Sequence edits in an antibody Fv against a large polyvalent protein associated domain-containing protein

The binder, an antibody Fv, covered a surface of the large polyvalent protein associated domain-containing protein formed by the start of a helix, the loop leading into it, and neighboring strands and loops. This surface mixed aromatic, aliphatic and charged side chains. None of the binders was made or assayed, and all structures and binding effects were computed.

Target sequence: MAQAIITKFVNPTATRNPRVKATGWNGSLTITWRDDLGVYGNHRAAAEELIKKFNARAGVEFEIVAGGELPDQSGYAFIVA

Starting binder: VH: QVQLQQSGTELKKPGASVKISCKATGYTITDHSMEWIKQRPGHGLEWIGEISLRHNYINYNENFKGKATFTANTSSNTVYMQLSSLTSEDSAVYYCARELFLGGLDYWGQGTLVTVSA VL: DIVMTQSQKFMSTSVGDRVSVTCKASQNVYDVVAWYQEKPGQSPKTLIYSATTRHSGVPDRFTGSASGTDFTLTITNVQSEDLAEYFCQQAFYSPATFGGGTKLEIK

Structure prediction before any mutation:
Amino acid sequence: MAQAIITKFVNPTATRNPRVKATGWNGSLTITWRDDLGVYGNHRAAAEELIKKFNARAGVEFEIVAGGELPDQSGYAFIVA
Amino acid sequence: QVQLQQSGTELKKPGASVKISCKATGYTITDHSMEWIKQRPGHGLEWIGEISLRHNYINYNENFKGKATFTANTSSNTVYMQLSSLTSEDSAVYYCARELFLGGLDYWGQGTLVTVSA
Amino acid sequence: DIVMTQSQKFMSTSVGDRVSVTCKASQNVYDVVAWYQEKPGQSPKTLIYSATTRHSGVPDRFTGSASGTDFTLTITNVQSEDLAEYFCQQAFYSPATFGGGTKLEIK
């Protein structure tokens, strides 16, 4: 069964750098935006970190198999299997 | 159909600046990042940087900070790159290209030749 | 910066042949690799993205493949119009770096 992870850009605040929030079926996390990654790379990295966390917790080997832009253009969706 | 139409050939003297336009048709420039690429014989293709209007984000290759400046006009659906303090090293073909949602480039402009000579 | 190495700068082949252009990334780039074709006098054209996915309108004789940090563009049934320079690019890291290019000559 495939699962989904949604990533969204999080705007900077007076005290916080830009971020990307990844939300999946069993939790979420936020990574700080990295200038050494591209726009897609930042979203992909957030999803990869969340998958790593899920895989370690559950003892499985999920990986990204597909992706697409959200319909409202607010971020990305990744399909994990 | 997506098209990127760049402004024409530029002949410049050292120390001048140049502003290259990249007009997009077939999509709205707020929907995709735009990247700029430099091509010189013997130096291959160099990534200059990207502008994302959606993320309010511009990232320059360190080698081009202070050289290149990106701007945009959303009402004309056009992205610009200005090159300052031109030298002979800036003589090249410059491309704008649209970033694919999944990374990489899907559509390229026709290129703008900039020649800098005394 | 990520180095994309195309070890062969020139390759020569014949119409109908099979040829493979290789590209090696200096570290994991999560298969965020594209292949571009630049014909003489023309701007680059996107062939492959995400290492293996053909861009719209690209003939199926162009195939991308990946193994770890090794990426390959394979052209089967080479045609005379395939005379071009081929570039790989990683687009996971910034700056998004290109390989040095491989010029394909058709005998």

Numbering is sequential along each chain and follows no antibody scheme. Binder residues are marked heavy or light, and all others belong to the target. Each step was compared with the parent sequence, the best design up to that point.

Step 1 changed light valine 32 to glutamate. The valine, in CDR-L1, had packed against Tyr40 of the target helix. The predicted effect on binding was a reduction. No reliable pose emerged, but a charge probably suited the aromatic neighbor poorly.

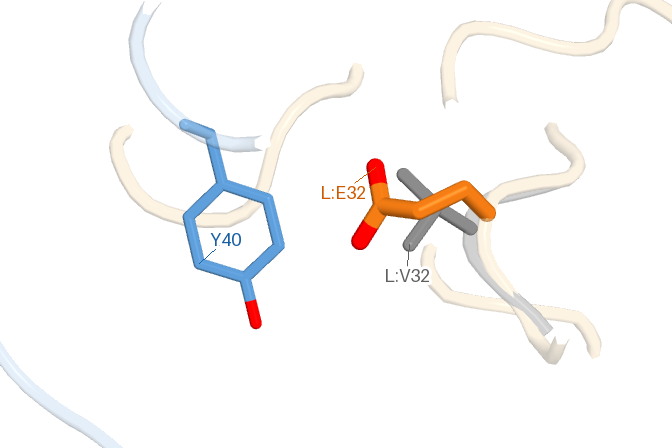
Light valine 32 to glutamate, overlaid on the parent pose beside Tyr40, with the old side chain gray, the new one orange and target residues blue. Each close-up shows one of several predicted models, with close polar atoms joined by dashes; the discussion ignores those that don't recur across predictions.

Step 2 changed light valine 32 to leucine and light phenylalanine 92 to isoleucine. The phenylalanine, in CDR-L3, had lain against Leu37, Gly41 and Arg44, with a backbone hydrogen bond to Gly38. When both edits were introduced, predicted binding declined sharply. The complex could not be modelled with confidence. Both replacements were hydrophobic, suggesting that shape mattered at one or both positions.

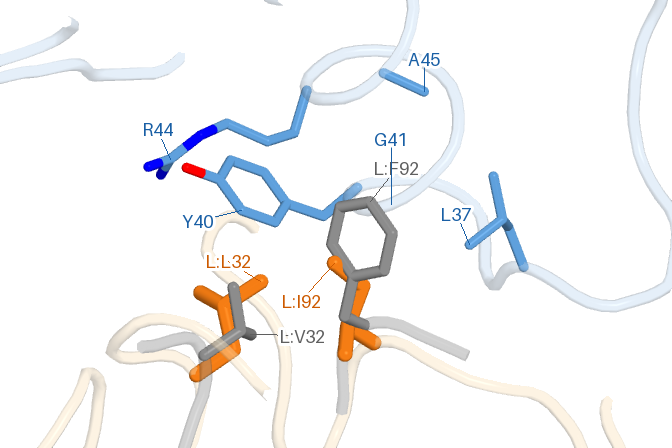
Light valine 32 to leucine and phenylalanine 92 to isoleucine, with Leu37, Tyr40, Gly41 and Arg44.

Step 3 changed light tyrosine 30 to asparagine and light histidine 55 to alanine. The tyrosine, in CDR-L1, had rested on Glu48, while the histidine, in CDR-L2, had no stable contact. The swaps left a weaker predicted binder. Its pose was uncertain, and loss of the tyrosine ring was a plausible but unisolated cause.

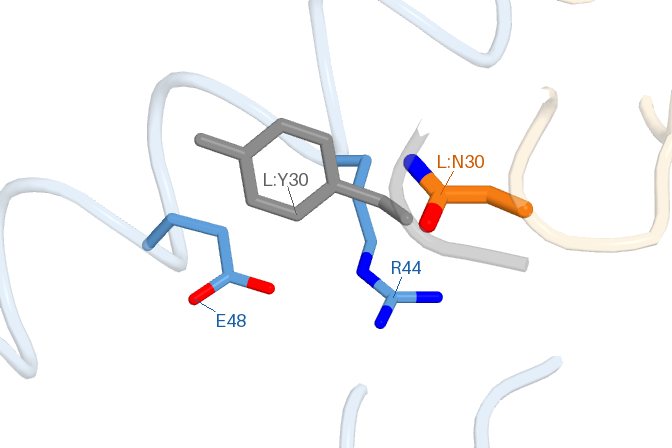
Light tyrosine 30 to asparagine, with Arg44 and Glu48.

Step 4 changed light tyrosine 30 to glutamate, this time editing the neighbor of Glu48 alone. The variant was predicted to bind less tightly than the parent sequence. Again no dependable pose was found. The ring's packing was probably missed, and Glu48 may also have repelled the new acid.

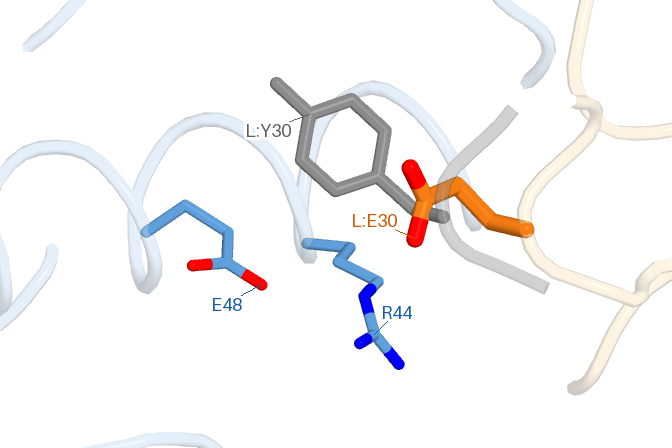
Light tyrosine 30 to glutamate, with Arg44 and Glu48.

Step 5 changed heavy tyrosine 57 to glutamine and light phenylalanine 92 to arginine. The tyrosine, in CDR-H2, had hydrogen-bonded to Trp33 and Asp35 and packed on Trp33 and Val39, while the phenylalanine had covered Leu37, Gly41 and Arg44. The computed effect was a large reduction in binding. The pose was unresolved. Either lost ring could have been responsible, as could a positive charge near Arg44.

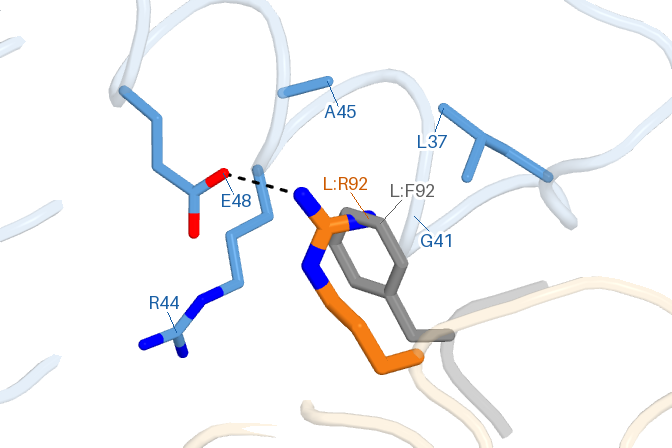
Light phenylalanine 92 to arginine, with Leu37, Gly41, Arg44 and Glu48.

Step 6 changed heavy serine 52 to threonine and heavy tyrosine 57 to phenylalanine. The serine had no lasting contact, whereas the tyrosine had engaged Trp33, Asp35 and Val39. With these edits, predicted binding held steady, and the parent sequence was retained. The threonine stayed clear of the target, and the phenylalanine packed on Pro18 and Trp33. The tyrosine's hydrogen bonds were lost, as was a salt bridge from heavy Arg54 to Glu69, suggesting that the ring mattered more than its hydroxyl.

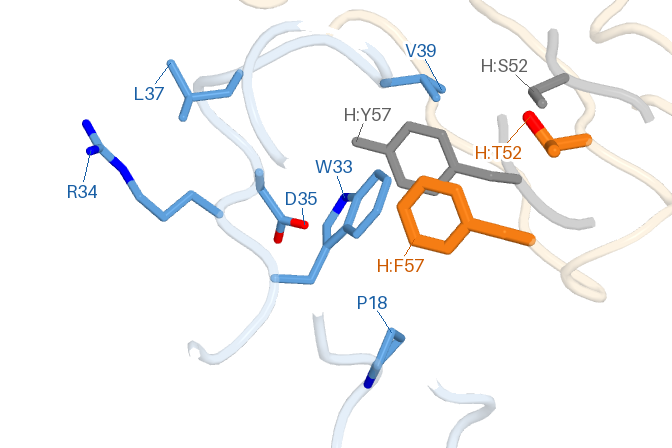
Heavy serine 52 to threonine and tyrosine 57 to phenylalanine, with Pro18, Trp33, Asp35 and Val39.

Step 7 changed heavy glycine 103 to phenylalanine. The glycine, in CDR-H3, had only grazed Tyr40. The swap gave a stronger predicted binder, which became the parent sequence. The new ring packed against Tyr40, probably burying surface that glycine left open. Heavy Arg54 also traded its salt bridge with Glu69 for a hydrogen bond to the Asp72 backbone.

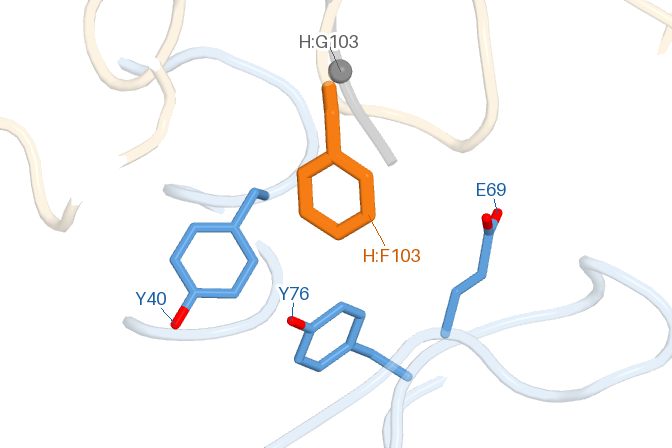
Heavy glycine 103 to phenylalanine, with Tyr40, Glu69 and Tyr76 and the old binder overlaid on the new pose.

Step 8 changed heavy phenylalanine 101 to aspartate and heavy phenylalanine 103 to glycine. The first ring had contacted Glu69 and Gln73, and the second Tyr40. The variant bound less tightly in the prediction. The pose shifted, the glycine scarcely reached Tyr40, and the aspartate sat close to the like charge of Glu69. Repulsion was plausible, but reversing step 7 could itself have explained the decline.

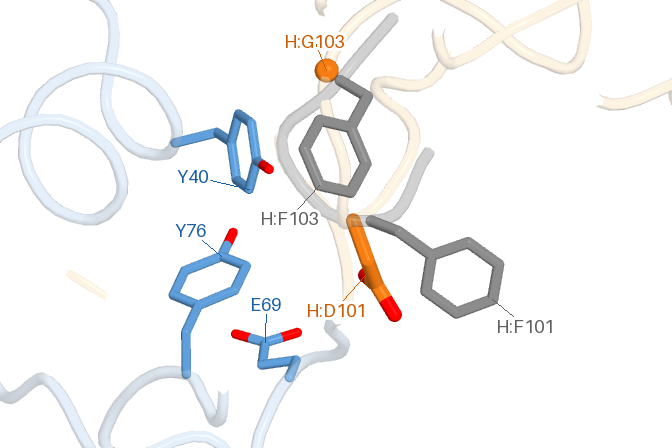
Heavy phenylalanine 101 to aspartate and phenylalanine 103 to glycine, with Tyr40, Glu69 and Tyr76 and the old binder overlaid on the new pose.

Step 9 changed heavy arginine 54 to tyrosine and heavy asparagine 56 to tryptophan, both in CDR-H2. The arginine had hydrogen-bonded to the backbone of Asp72 and Gln73, and the asparagine had brushed Pro12. The predicted effect on binding was a reduction. The tyrosine only skimmed Asn11 and the tryptophan found no stable partner, so the rings apparently did not compensate for the lost hydrogen bonds.

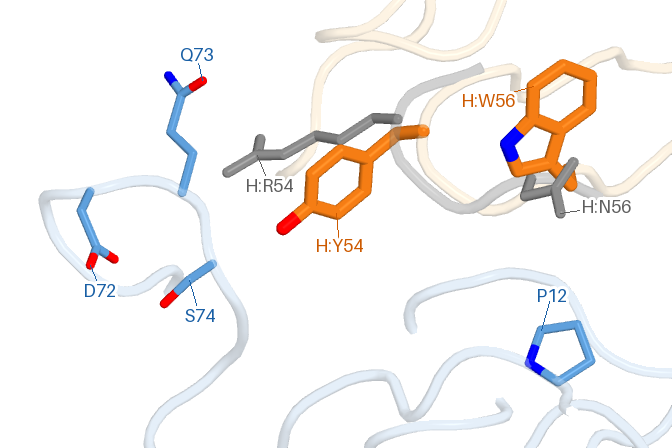
Heavy arginine 54 to tyrosine and asparagine 56 to tryptophan, with Pro12, Asp72 and Gln73.

Step 10 changed heavy tyrosine 57 to lysine and light tyrosine 93 to aspartate. The heavy tyrosine had packed on Phe9 and Trp33, and the light one, in CDR-L3, on Leu37. When the pair was introduced, predicted binding fell steeply. No trustworthy pose resulted. Both edits put charges where rings had met hydrophobic surface, and their effects could not be separated.

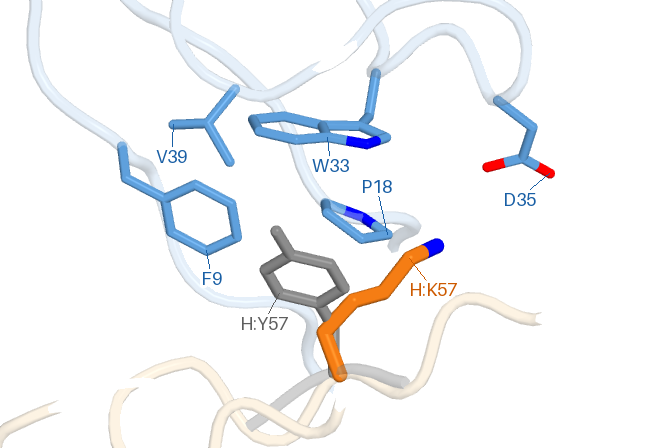
Heavy tyrosine 57 to lysine, overlaid on the parent pose with Phe9, Trp33, Asp35 and Val39.

Step 11 changed heavy asparagine 56 to arginine and heavy leucine 102 to phenylalanine. The asparagine had lightly touched Pro12, and the leucine, in CDR-H3, had packed on Glu69 and Tyr76. The swaps produced a stronger predicted binder and were carried forward. The arginine lay against Asn11, while the phenylalanine reached Val39, Tyr40, His43, Gly75 and Tyr76. The ring seemed to fill the space between helix and strand, although this step alone could not assign the gain.

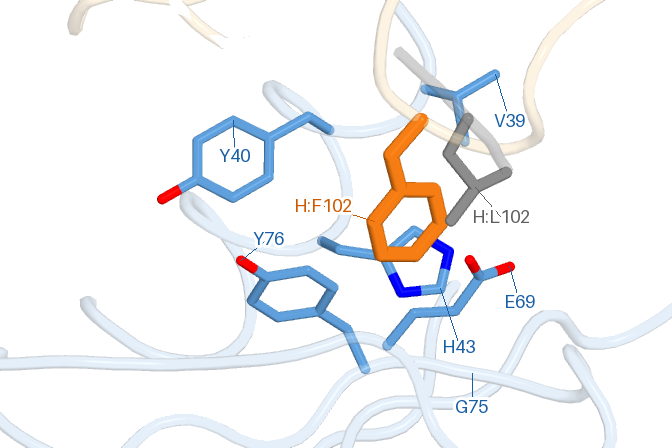
Heavy leucine 102 to phenylalanine, with Val39, Tyr40, His43, Glu69, Gly75 and Tyr76.

Step 12 changed heavy histidine 55 to arginine and light serine 94 to leucine. The histidine, in CDR-H2, had packed on Phe9 and hydrogen-bonded to Asn11. The serine, in CDR-L3, had touched Asp36 and Leu37, with a backbone hydrogen bond to Asp36. The variant was predicted to bind more tightly and became the parent sequence. The arginine packed on Phe9 and Trp33, rings that could favor its flat cationic group. The leucine kept the backbone bond and extended to Gly38. Either edit may have contributed.

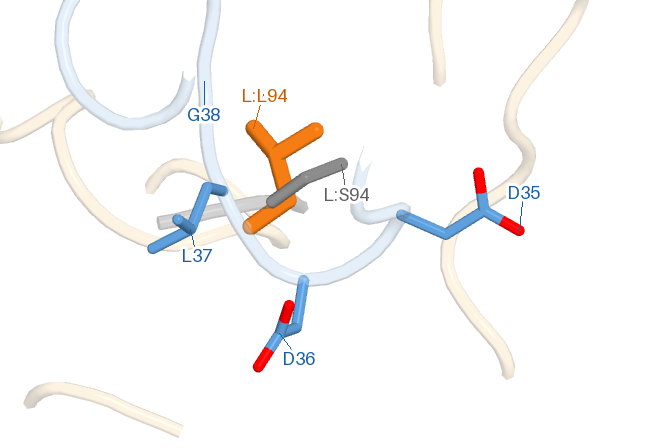
Light serine 94 to leucine, with Asp35, Asp36, Leu37 and Gly38.

Step 13 changed light alanine 91 to serine and light leucine 94 to serine. The alanine had grazed Gly38, and the leucine had covered Asp36 through Gly38. The predicted effect was neutral, and neither edit was kept. Light Ser91 likewise grazed Gly38, while light Ser94 retained the Asp36 bond and added one to the Asp35 backbone. The leucine thus appeared dispensable, hinting that heavy Arg55 had mattered more in step 12.

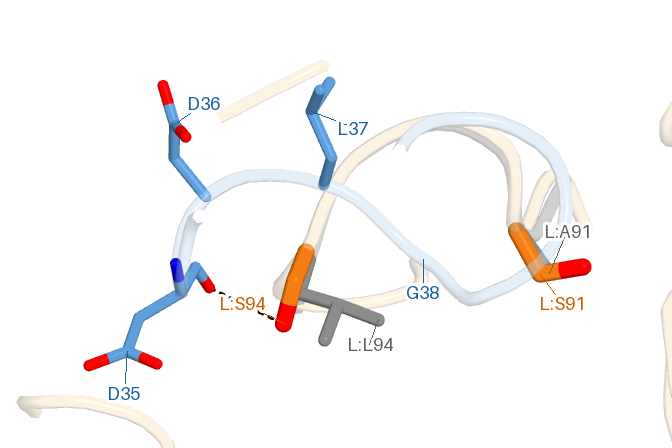
Light alanine 91 to serine and leucine 94 to serine, with Asp35, Asp36, Leu37 and Gly38.

Step 14 changed heavy phenylalanine 102 to leucine. The ring had contacted Val39, Tyr40, His43, Glu69, Gly75 and Tyr76. With this edit alone, predicted binding declined. The leucine made only marginal contact with Glu69, supporting a role for the larger ring in the gain at step 11.

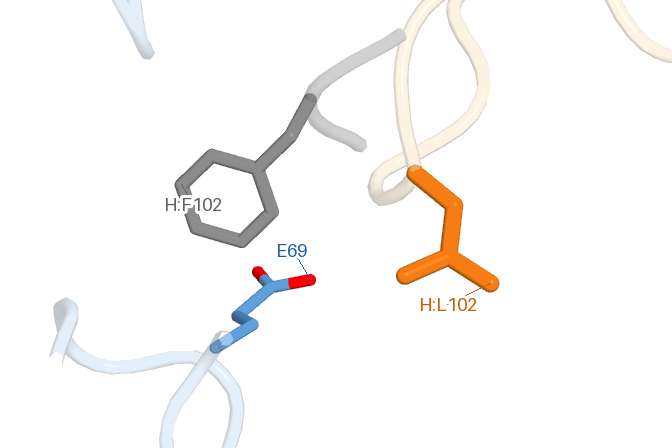
Heavy phenylalanine 102 to leucine, with Glu69 and the old binder overlaid on the new pose.

Step 15 changed heavy phenylalanine 103 to glycine. The ring had rested on Tyr40 and Tyr76. The swap left an about equally good predicted binder, and the phenylalanine was retained. The glycine had no stable contact. The ring that helped in step 7 may have become redundant once heavy Phe102 packed on the same tyrosines.

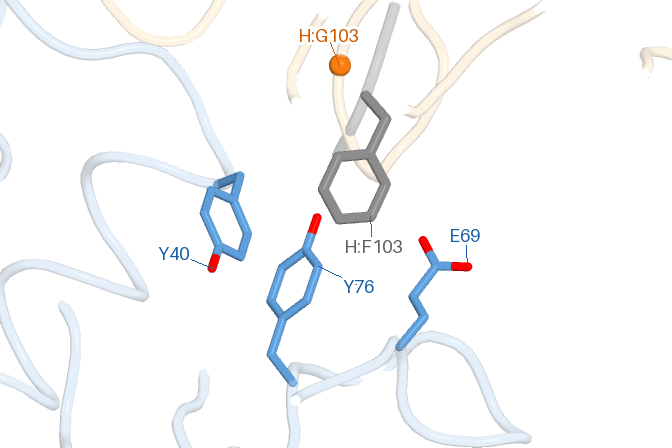
Heavy phenylalanine 103 to glycine, with Tyr40, Glu69 and Tyr76.

Step 16 changed light tyrosine 30 to proline. In this parent sequence the tyrosine had packed on Arg44. The variant was predicted to bind far less tightly. Proline still touched Arg44, so the contacts did not explain the loss. As with asparagine and glutamate, the aromatic surface was gone, and proline may also have distorted the loop.

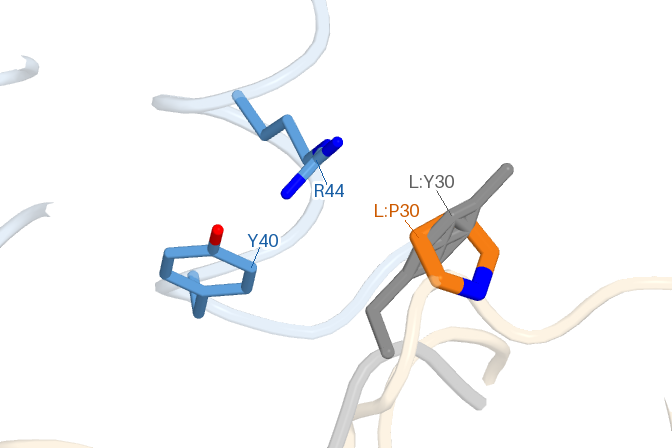
Light tyrosine 30 to proline, with Tyr40 and Arg44.

Step 17 changed heavy phenylalanine 102 to glutamate, replacing the ring that spanned Val39, Tyr40, His43, Glu69, Gly75 and Tyr76. The computed effect on binding was a large reduction. No credible pose was obtained. The edit probably removed packing while forcing an acid into a largely nonpolar site beside Glu69.

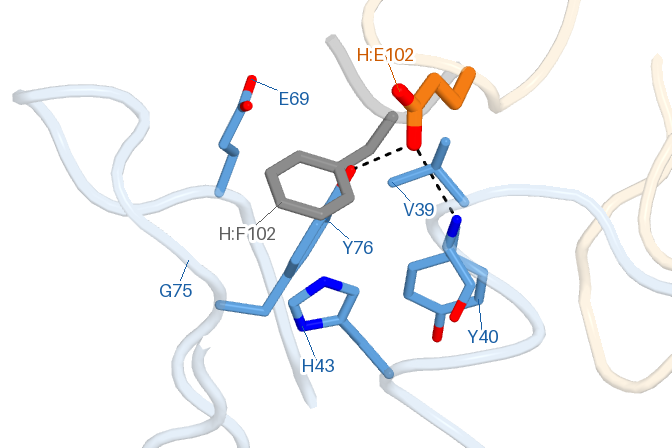
Heavy phenylalanine 102 to glutamate, with Val39, Tyr40, His43, Glu69 and Tyr76.

Step 18 changed heavy phenylalanine 102 to leucine and light alanine 91 to serine. The ring had bridged the target's helix and strands, and the alanine had brushed Gly38. When both were introduced, predicted binding dropped sharply. The leucine packed on Tyr40, Glu69 and Tyr76 but missed Val39, His43 and Gly75, and the serine remained marginal. The contacts did not explain why the loss exceeded that in step 14.

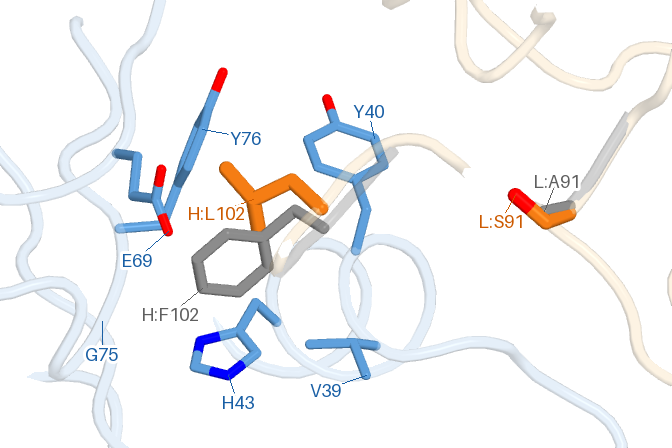
Heavy phenylalanine 102 to leucine and light alanine 91 to serine, with Val39, Tyr40, His43, Glu69 and Tyr76.

The best design came from step 12. It carried heavy Arg55, Arg56, Phe102 and Phe103 and light Leu94, had a confidently modelled interface, and was predicted to bind far better than the starting binder.

Final binder: VH: QVQLQQSGTELKKPGASVKISCKATGYTITDHSMEWIKQRPGHGLEWIGEISLRRRYINYNENFKGKATFTANTSSNTVYMQLSSLTSEDSAVYYCARELFFFGLDYWGQGTLVTVSA VL: DIVMTQSQKFMSTSVGDRVSVTCKASQNVYDVVAWYQEKPGQSPKTLIYSATTRHSGVPDRFTGSASGTDFTLTITNVQSEDLAEYFCQQAFYLPATFGGGTKLEIK

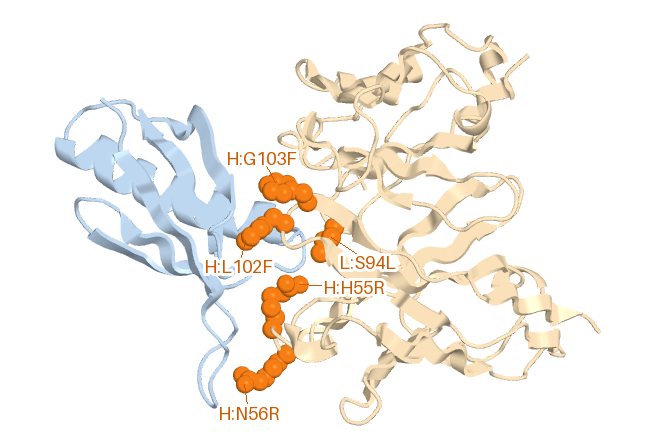
The final complex, with the target pale blue, the binder pale orange and side chains that differ from the start as orange spheres.

Overall, the predictions favored aromatic packing around the start of the target helix. The clearest preference was for phenylalanine at heavy 102, between Val39, Tyr40, His43 and Tyr76. A ring at heavy 103 helped while its neighbor was leucine but was later optional. On the light chain, the predictions favored keeping Tyr30 against Arg44 and a small hydrophobic residue, Val32, against Tyr40. Paired edits gave less direct support to light Phe92 and Tyr93 over Leu37, a ring at heavy 57 against Trp33, and arginines at heavy 54, 55 and 56. Light 94 bonded to Asp36 through its backbone and accepted serine or leucine. The predictions disfavored acids at light 30, light 32 and heavy 102, proline at light 30, and combinations that replaced contacting rings with charged side chains.